# Changing a nanobody against a Pseudoxanthomonas cytochrome c

The target is a mono/diheme cytochrome c family protein from Pseudoxanthomonas, possibly one domain of it: MGASGQAADAVPFTAQQSAQGARVYAQHCAACHGQQLEGFSGPVLAGPAFYGREMGVPLHATFQYMAREMPVGRPGSLRREDYAALMALILEKNGYPAGDVALDYDTALHADAPLYFHRP

The starting nanobody, numbered sequentially along its chain: QVQLVESGGGLVQPGGSLRLSCAASGIDIADYFVGWYRQAPGKQRELVARSNPAGRALYADSVKGRFTISRDNDKSTVYLQMNSLKPEDTAVYYCNIKLMRFGGIGDYESWGQGTQVTVSS

Backbone model:
Amino acid sequence: MGASGQAADAVPFTAQQSAQGARVYAQHCAACHGQQLEGFSGPVLAGPAFYGREMGVPLHATFQYMAREMPVGRPGSLRREDYAALMALILEKNGYPAGDVALDYDTALHADAPLYFHRP
Amino acid sequence: QVQLVESGGGLVQPGGSLRLSCAASGIDIADYFVGWYRQAPGKQRELVARSNPAGRALYADSVKGRFTISRDNDKSTVYLQMNSLKPEDTAVYYCNIKLMRFGGIGDYESWGQGTQVTVSS
């Protein structure tokens, strides 16, 4: 077995960034993905029905897809900082701890950390 | 190994009601979107109702207020209660389960064989 999954799971974002993400999400995303990221016409974005750890989905794959394809109807239309803020919200709602370093758009585009729901 | 079997279809008069059931075997539906689609002759298959894993439902405008999707996860069964049926509801109704992941990663989908609903006087 390799290095601990704890170090590989670390992703920088701030609580303020997640809060900005929540405002952007309510305006542009919630109609399709649910007010609590629970899914509706679109997929679940947080919780037990989101990615499992075993799937090994890298953060950059999800971020690149979101930045390119979302919101539906106006793909790629949000500001770079708004996409980073949305990713911070998704991280927070899936159990990643906030810290003092903001998630930067270019960092998110290349982040290999796995993205999955952290079971309590 | 996964099988979806619909039941409850049939002939009914306008204004009548039917309850469709979909028994899922070989799978735990708790984390799945579950849904009902229909296809009338010469038309594309269309979404009728879909429920997310938390039980929140989306309905086609043509059936809103008349149809109700529900599920029983313990019995791995999906239901569609259809009230105030109209001739335009005549179609083959298909049960669907879908593991829908953002970005399409690890998606899975299965369909039943369909059950005929005919609304005619």
């Amino acid at each position: 077995m390799g290095a601990s999954g704890q170090a590989a799971d670390a992703v920088p974002f701030t609580a303020q960034q997640s809060a900005q993400g929540a405002r952007v999400y309510a305006q542009h995303c919630a109609a399709c993905h649910g007010q609590q990221l629970e899914g509706f016409s679109g997929p679940v974005l947080a919780g037990p029905a989101f990615y499992g750890r075993e799937m090994g989905v890298p953060l950059h794959a999800t971020f690149q897809y979101m930045a390119r394809e979302m919101p539906v109807g106006r793909p790629g239309s949000l500001r770079r900082e708004d996409y980073a803020a949305l990713m911070a919200l998704i991280l927070e709602k899936n159990g990643y701890p906030a810290g003092d370093v903001a998630l930067d758009y270019d960092t998110a585009l290349h982040a290999d950390a796995p993205l999955y729901f952290h079971r309590p | 190994q996964v099988q979806l079997v619909e039941s409850g279809g049939g002939l009914v008069q306008p204004g009548g009601s039917l309850r469709l059931s979909c028994a899922a075997s070989g799978i735990d539906i708790a984390d799945y979107f579950v849904g009902w689609y229909r296809q009338a002759p010469g038309k594309q298959r269309e979404l009728v109702a879909r429920s997310n894993p938390a039980g929140r439902a989306l309905y086609a405008d043509s059936v809103k207020g008349r149809f109700t999707i529900s599920r029983d996860n313990d019995k791995s069964t999906v239901y569609l209660q259809m009230n105030s049926l109209k001739p335009e509801d005549t179609a083959v109704y298909y049960c669907n389960i879908k593991l829908m992941r953002f970005g399409g990663i690890g998606d899975y989908e299965s369909w039943g064989q369909g059950t005929q609903v005919t609304v005619s006087s």

All structures and binding outcomes here are computed, not measured, and may be mistaken.

## Aspartate 31 to asparagine, phenylalanine 33 to tryptophan

Q: In the binder's CDR1 loop, Asp31 rests against target Ala49 and Phe33 against target Val44. What comes of removing a charge and enlarging a ring?

A: The candidate is inferior to the starting design by the score. The model cannot place it reliably, so no contacts reveal which change matters.

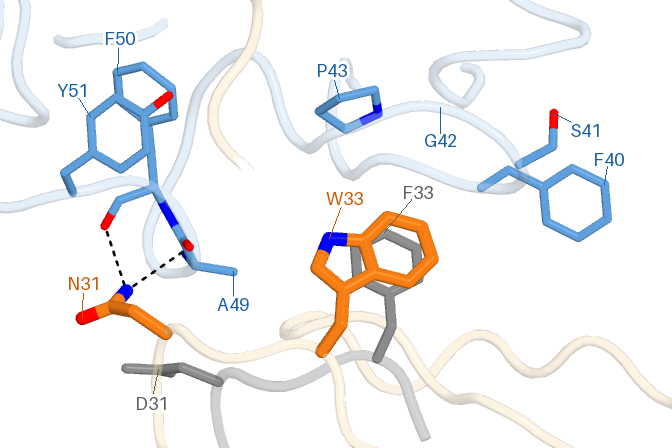
The changes to Asn31 and Trp33 near target Phe40, Pro43 and Ala49, with old side chains gray, new ones orange and target residues blue. In every panel, a dashed line is a polar contact in that particular model; some don't hold up in repeat predictions, and the text doesn't count them.

## Phenylalanine 33 to tryptophan, proline 53 to tryptophan

Q: Binder Phe33 meets target Val44, and Pro53 in CDR2 meets both Val44 and Ala49. How do two tryptophans fare here?

A: They come out far behind in the prediction, with no dependable binding position. Two bulky rings may crowd the same small patch.

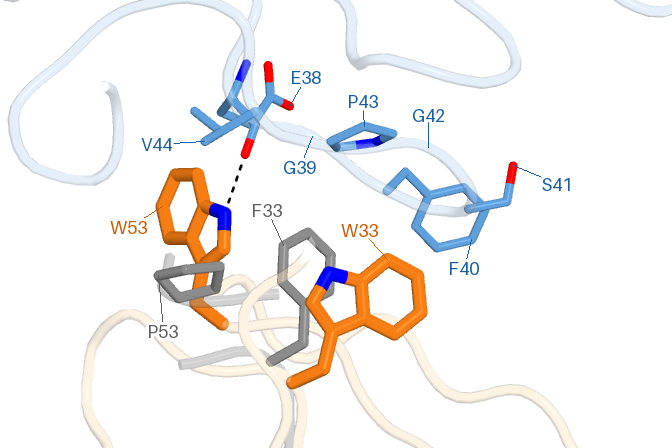
The changes to Trp33 and Trp53 beside target residues Glu38 through Val44.

## Alanine 54 to leucine

Q: Binder Ala54, in CDR2, has no lasting contact with the target. What does a longer side chain do?

A: This candidate underperforms in silico. Leu54 reaches target Glu38, but binder Asn52 stops nestling against target Gly39 and Pro53 leaves target Val44. With these neighbors, the extra reach seems to displace the loop.

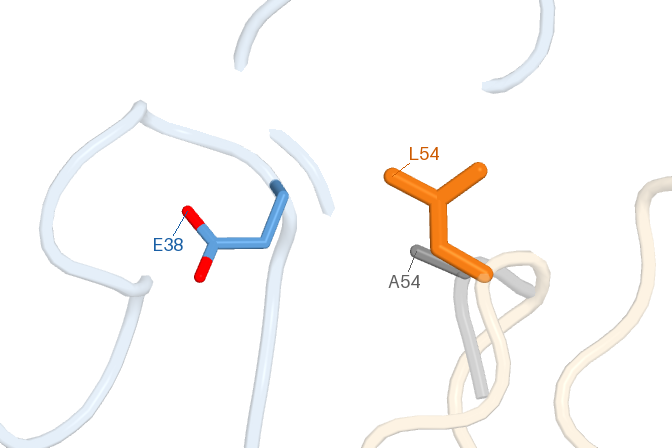
The change to Leu54 beside target Glu38.

## Aspartate 31 to leucine, arginine 50 to tyrosine, alanine 57 to isoleucine

Q: Binder Asp31 touches target Ala49, while Arg50 and Ala57 in CDR2 only graze target Ser41 and Phe40, respectively. What if all three become more hydrophobic?

A: The candidate is much less likely to bind, by the model. Its placement is too uncertain to separate the three effects.

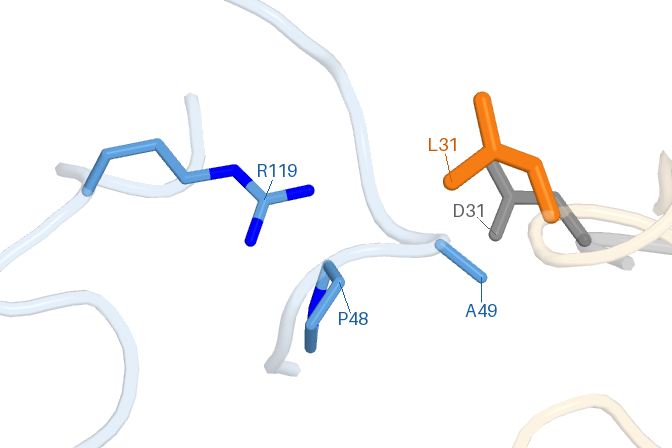
The change to Leu31 near target Pro48, Ala49 and Arg119.

## Proline 53 to glutamate, alanine 57 to tyrosine, leucine 58 to methionine

Q: In CDR2, Pro53 lies against target Val44 and Ala49, Ala57 brushes target Phe40, and Leu58 leans on that same ring. How does this trio of changes compare?

A: By the score it is far inferior, and no trustworthy complex emerges. A charge facing nonpolar Val44 and Ala49 could be costly, though either other change may contribute.

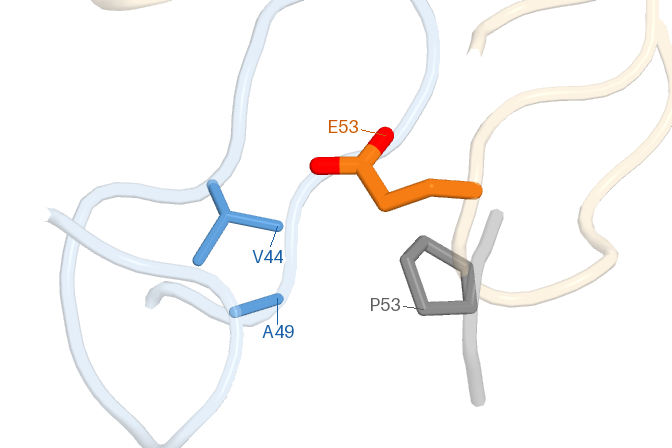
The change to Glu53 near target Val44 and Ala49.

## Arginine 101 to tyrosine

Q: Arg101, in the binder's CDR3, lies along target Tyr51 and Met55. What happens with an aromatic ring in its place?

A: The prediction puts the candidate behind and leaves its position unresolved. This change stands alone, so arginine is favored over tyrosine, perhaps for its flexible reach or its charge.

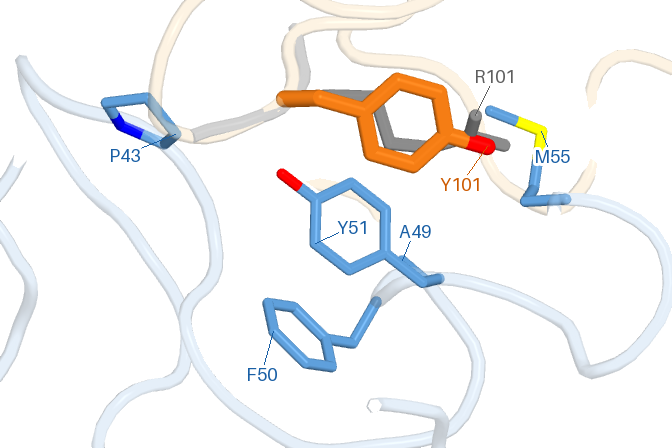
The change to Tyr101 near target Ala49, Phe50, Tyr51 and Met55.

## Proline 53 to aspartate, leucine 58 to proline

Q: Binder Pro53 contacts target Val44 and Ala49, and Leu58 contacts target Phe40. What follows from this pair of CDR2 changes?

A: The candidate underperforms badly in silico, without a convincing fit. Again an acid replaces a residue facing nonpolar groups, and Pro58 may also distort the backbone by removing a hydrogen-bond donor.

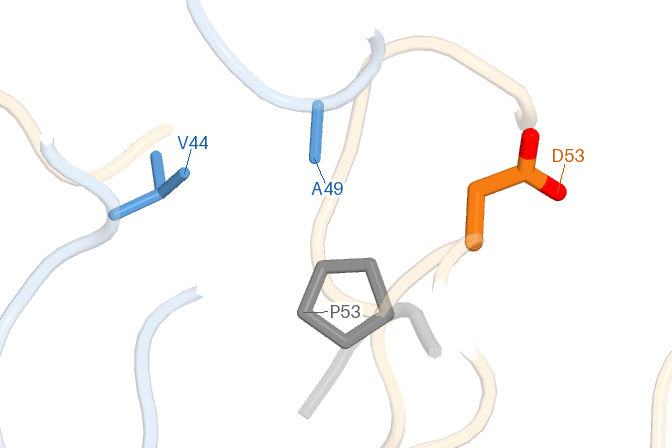
The change to Asp53 near target Val44 and Ala49.

## Leucine 58 to isoleucine, methionine 100 to arginine

Q: Binder Leu58 meets target Phe40, and Met100 in CDR3 covers target Gly42 and Pro43. What do a shifted branch and a positive charge bring?

A: The model finds binding much less likely and settles on no clear arrangement. Gly42 and Pro43 offer arginine no opposite charge, but isoleucine could share the responsibility.

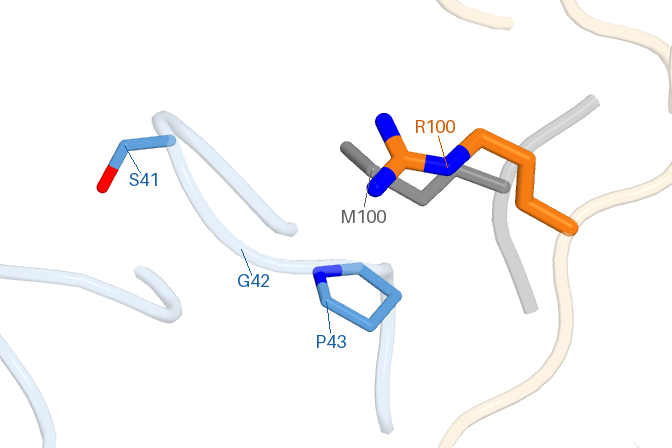
The change to Arg100 beside target Ser41, Gly42 and Pro43.

## Phenylalanine 33 to tryptophan, methionine 100 to serine, phenylalanine 102 to leucine

Q: Binder Phe33 touches target Val44, and Met100 touches Gly42 and Pro43. Phe102, in CDR3, sits among target His33, Leu45, Thr62, Tyr65, Met66 and Met70, its backbone hydrogen-bonded to Tyr51. What if the first grows and the others shrink?

A: The candidate comes out behind in the prediction. Trp33 shifts to target Gly39 and Phe40, while Ser100 keeps Pro43 and makes a backbone hydrogen bond with Val44. Leu102 loses target His33, Thr62 and the Tyr51 bond, suggesting that it underfills the pocket, although its effect is not isolated.

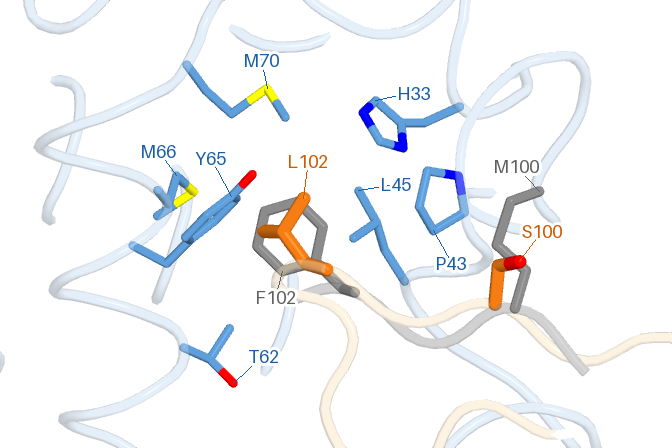
The changes to Ser100 and Leu102 among target His33, Pro43, Leu45, Tyr65 and Met66.

## Phenylalanine 33 to tryptophan, arginine 56 to tyrosine, alanine 57 to asparagine

Q: Binder Phe33 meets target Val44, Arg56 in CDR2 forms a salt bridge with target Glu38, and Ala57 skims target Phe40. Where do these changes leave the design?

A: It is inferior by the score. Trp33 lies along target Phe40, Ser41 and Gly42, Tyr56 meets Phe40, and Asn57 finds no steady partner. The salt bridge disappears, as does binder Asn52's hydrogen bond to the Glu38 backbone. The new aromatic contacts may not repay those losses.

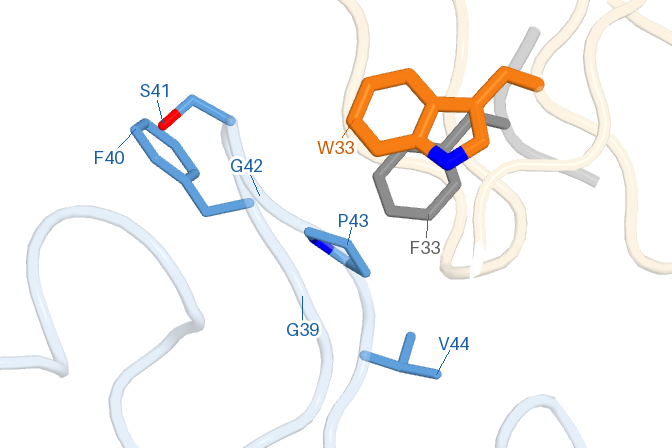
The change to Trp33 beside target residues Gly39 through Val44.

## Leucine 58 to serine, glycine 103 to leucine

Q: Binder Leu58 rests on target Phe40, while Gly103 in CDR3 hardly reaches target Tyr65. What results from trimming one site and extending the other?

A: The candidate outperforms the starting design in silico and becomes the best design so far. Ser58 still touches Phe40, and Leu103 settles against target Ala61, Thr62 and Tyr65. Binder Met100 also gains a backbone hydrogen bond with target Val44. Covering that helix surface with leucine is a plausible benefit, but the two changes are not separated.

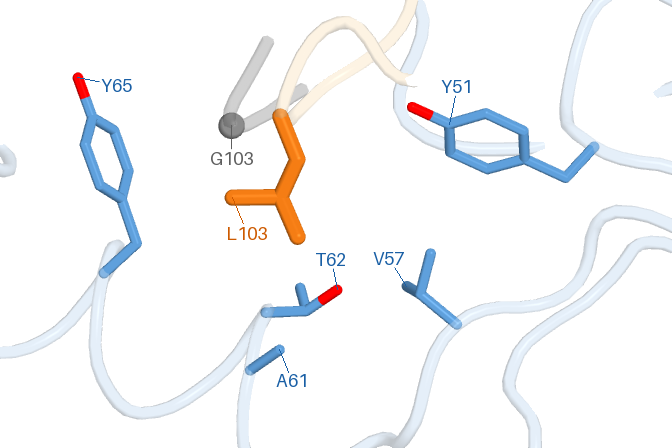
The change to Leu103 near target Ala61, Thr62 and Tyr65.

## Methionine 100 to tryptophan

Q: With Ser58 and Leu103 in place, binder Met100 covers target Gly42 and Pro43 and bonds to Val44 backbone to backbone. How does a broad ring compare?

A: It is superior by the score, so Trp100 joins the best design so far. It preserves those contacts and adds target Ser41. Glycine leaves the target's backbone exposed, and the flat ring probably covers this stretch more fully.

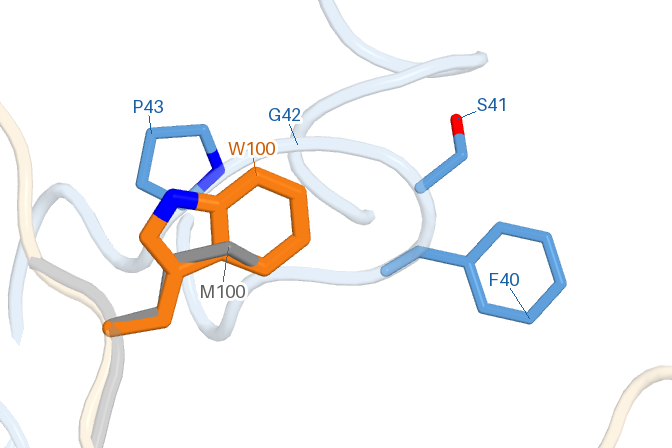
The change to Trp100 beside target Phe40, Ser41, Gly42 and Pro43.

## Proline 53 to leucine, alanine 54 to leucine, serine 58 to leucine

Q: Binder Pro53 now touches target Ala49, Ala54 grazes Glu38, and Ser58 meets Phe40. What do three leucines in CDR2 do?

A: This candidate is more likely to bind, by the model, and all three changes carry forward. Leu53 makes only glancing contacts, Leu54 lies against target Gln36 and Glu38, and the restored Leu58 meets Phe40. Binder Asn52 gains a hydrogen bond to Glu38 and contact with Phe40. Leu54 alone fell behind earlier, so context seems to matter; perhaps replacing the rigid proline lets the loop accommodate it.

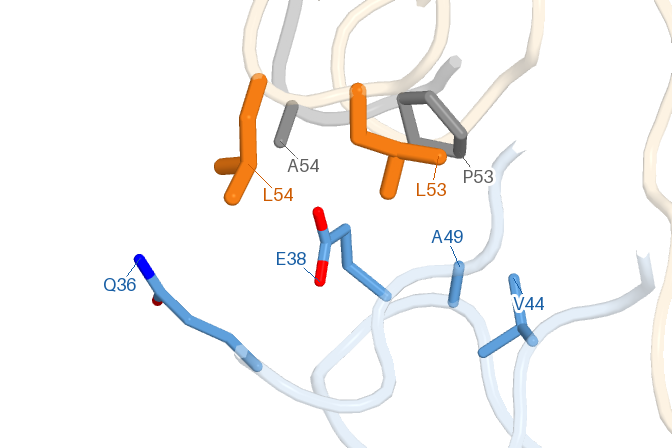
The changes to Leu53 and Leu54 near target Gln36, Glu38, Val44 and Ala49.

## Arginine 56 to lysine, leucine 103 to serine

Q: In the best design so far, Arg56 leans on target Phe40, and Leu103 on target Ala61 and Tyr65. What is the effect of another basic residue and a small polar one?

A: The candidate falls far behind in the prediction. Lys56 keeps Phe40, and Ser103 trades its nonpolar contacts for a hydrogen bond to target Thr62. Binder Asn52 also loses target Glu38 and Phe40, and Leu54 loses Gln36. The new bond apparently cannot offset the losses in both loops.

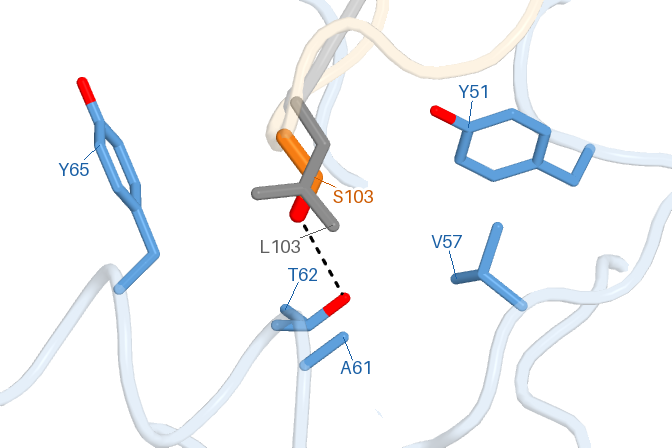
The change to Ser103 near target Ala61, Thr62 and Tyr65.

## Aspartate 31 to glycine, leucine 103 to lysine

Q: Binder Asp31 contacts target Ala49, and Leu103 contacts target Ala61 and Tyr65. What if one loses its side chain and the other gains a charge?

A: The score rates the result far inferior. Gly31 scarcely reaches Ala49, and Lys103 keeps Tyr65 but not Ala61. Binder Asn52 again loses its bond to target Glu38, and Leu54 leaves Gln36. Lysine may suit this largely nonpolar patch poorly, though glycine could also loosen CDR1.

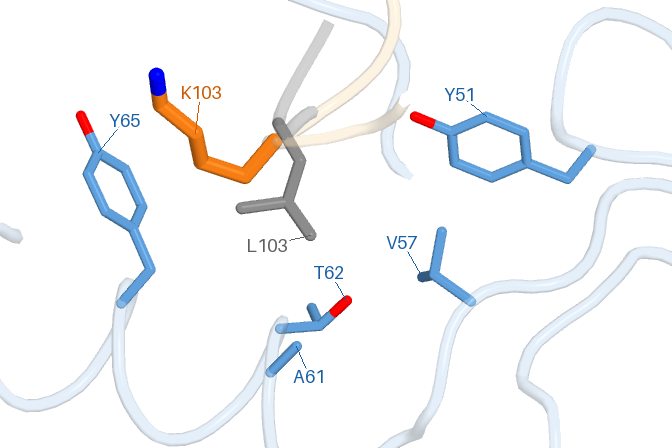
The change to Lys103 near target Val57, Ala61 and Tyr65.

## Tryptophan 100 to methionine, leucine 103 to proline

Q: Binder Trp100 spans target Ser41, Gly42 and Pro43 and bonds to the Val44 backbone, while Leu103 meets target Ala61 and Tyr65. How do these two CDR3 changes fare?

A: In silico, the candidate underperforms by a wide margin. Met100 retains only Pro43 and the backbone bond, Pro103 touches target Tyr51 instead of the helix, and binder Phe102 loses target His33. Methionine has already trailed tryptophan, and proline probably adds to the cost by reshaping the loop.

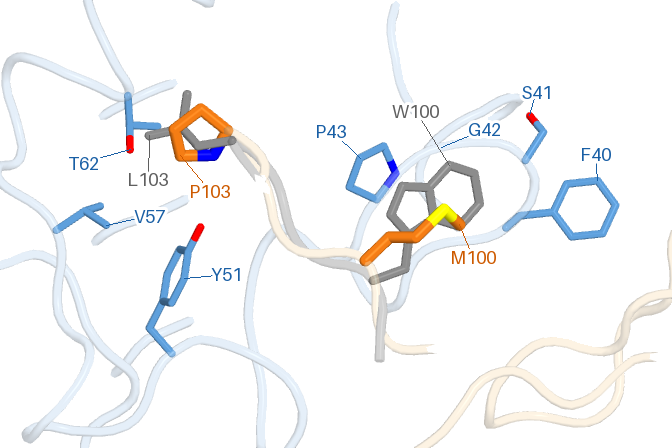
The changes to Met100 and Pro103 near target Ser41, Gly42, Pro43, Tyr51 and Thr62.

## The resulting design

The best design overall differs from the start by Leu53, Leu54, Trp100 and Leu103. It comes out far ahead of the start in the prediction, with a confidently modelled interface.

Its sequence is: QVQLVESGGGLVQPGGSLRLSCAASGIDIADYFVGWYRQAPGKQRELVARSNLLGRALYADSVKGRFTISRDNDKSTVYLQMNSLKPEDTAVYYCNIKLWRFLGIGDYESWGQGTQVTVSS

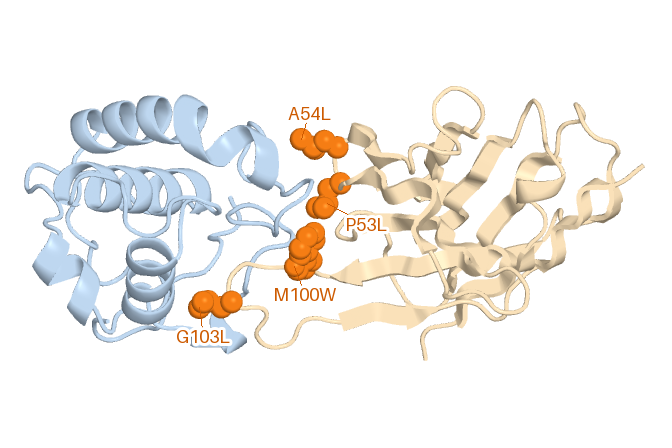
The whole final complex, with the target pale blue, the binder pale orange and side chains that differ from the start as orange spheres.

## What this target wants from a binder

The predictions favor a CDR3 that covers nonpolar surface. That means a broad ring at 100 over target Ser41 to Pro43, phenylalanine at 102 in the pocket around target Leu45, Tyr65 and Met66, and leucine at 103 against target Ala61 and Tyr65. Arg101 lies along target Ala49 to Tyr51, and Ile105 meets Tyr51 and Val57. Hydrogen bonds from the CDR3 backbone to target Val44 and Tyr51 secure the loop.

Around target Gln36 to Phe40, they favor Asn52 for hydrogen bonding, Leu54 when accompanied by Leu53 and Leu58, and retention of Phe33 and Arg56.

They disfavor tyrosine at 101, and Leu54 alone in the starting design. Tryptophan at 33, acids or tryptophan at 53, arginine or serine at 100, leucine at 102, and serine, lysine or proline at 103 also merit caution, though each falls behind only alongside other changes.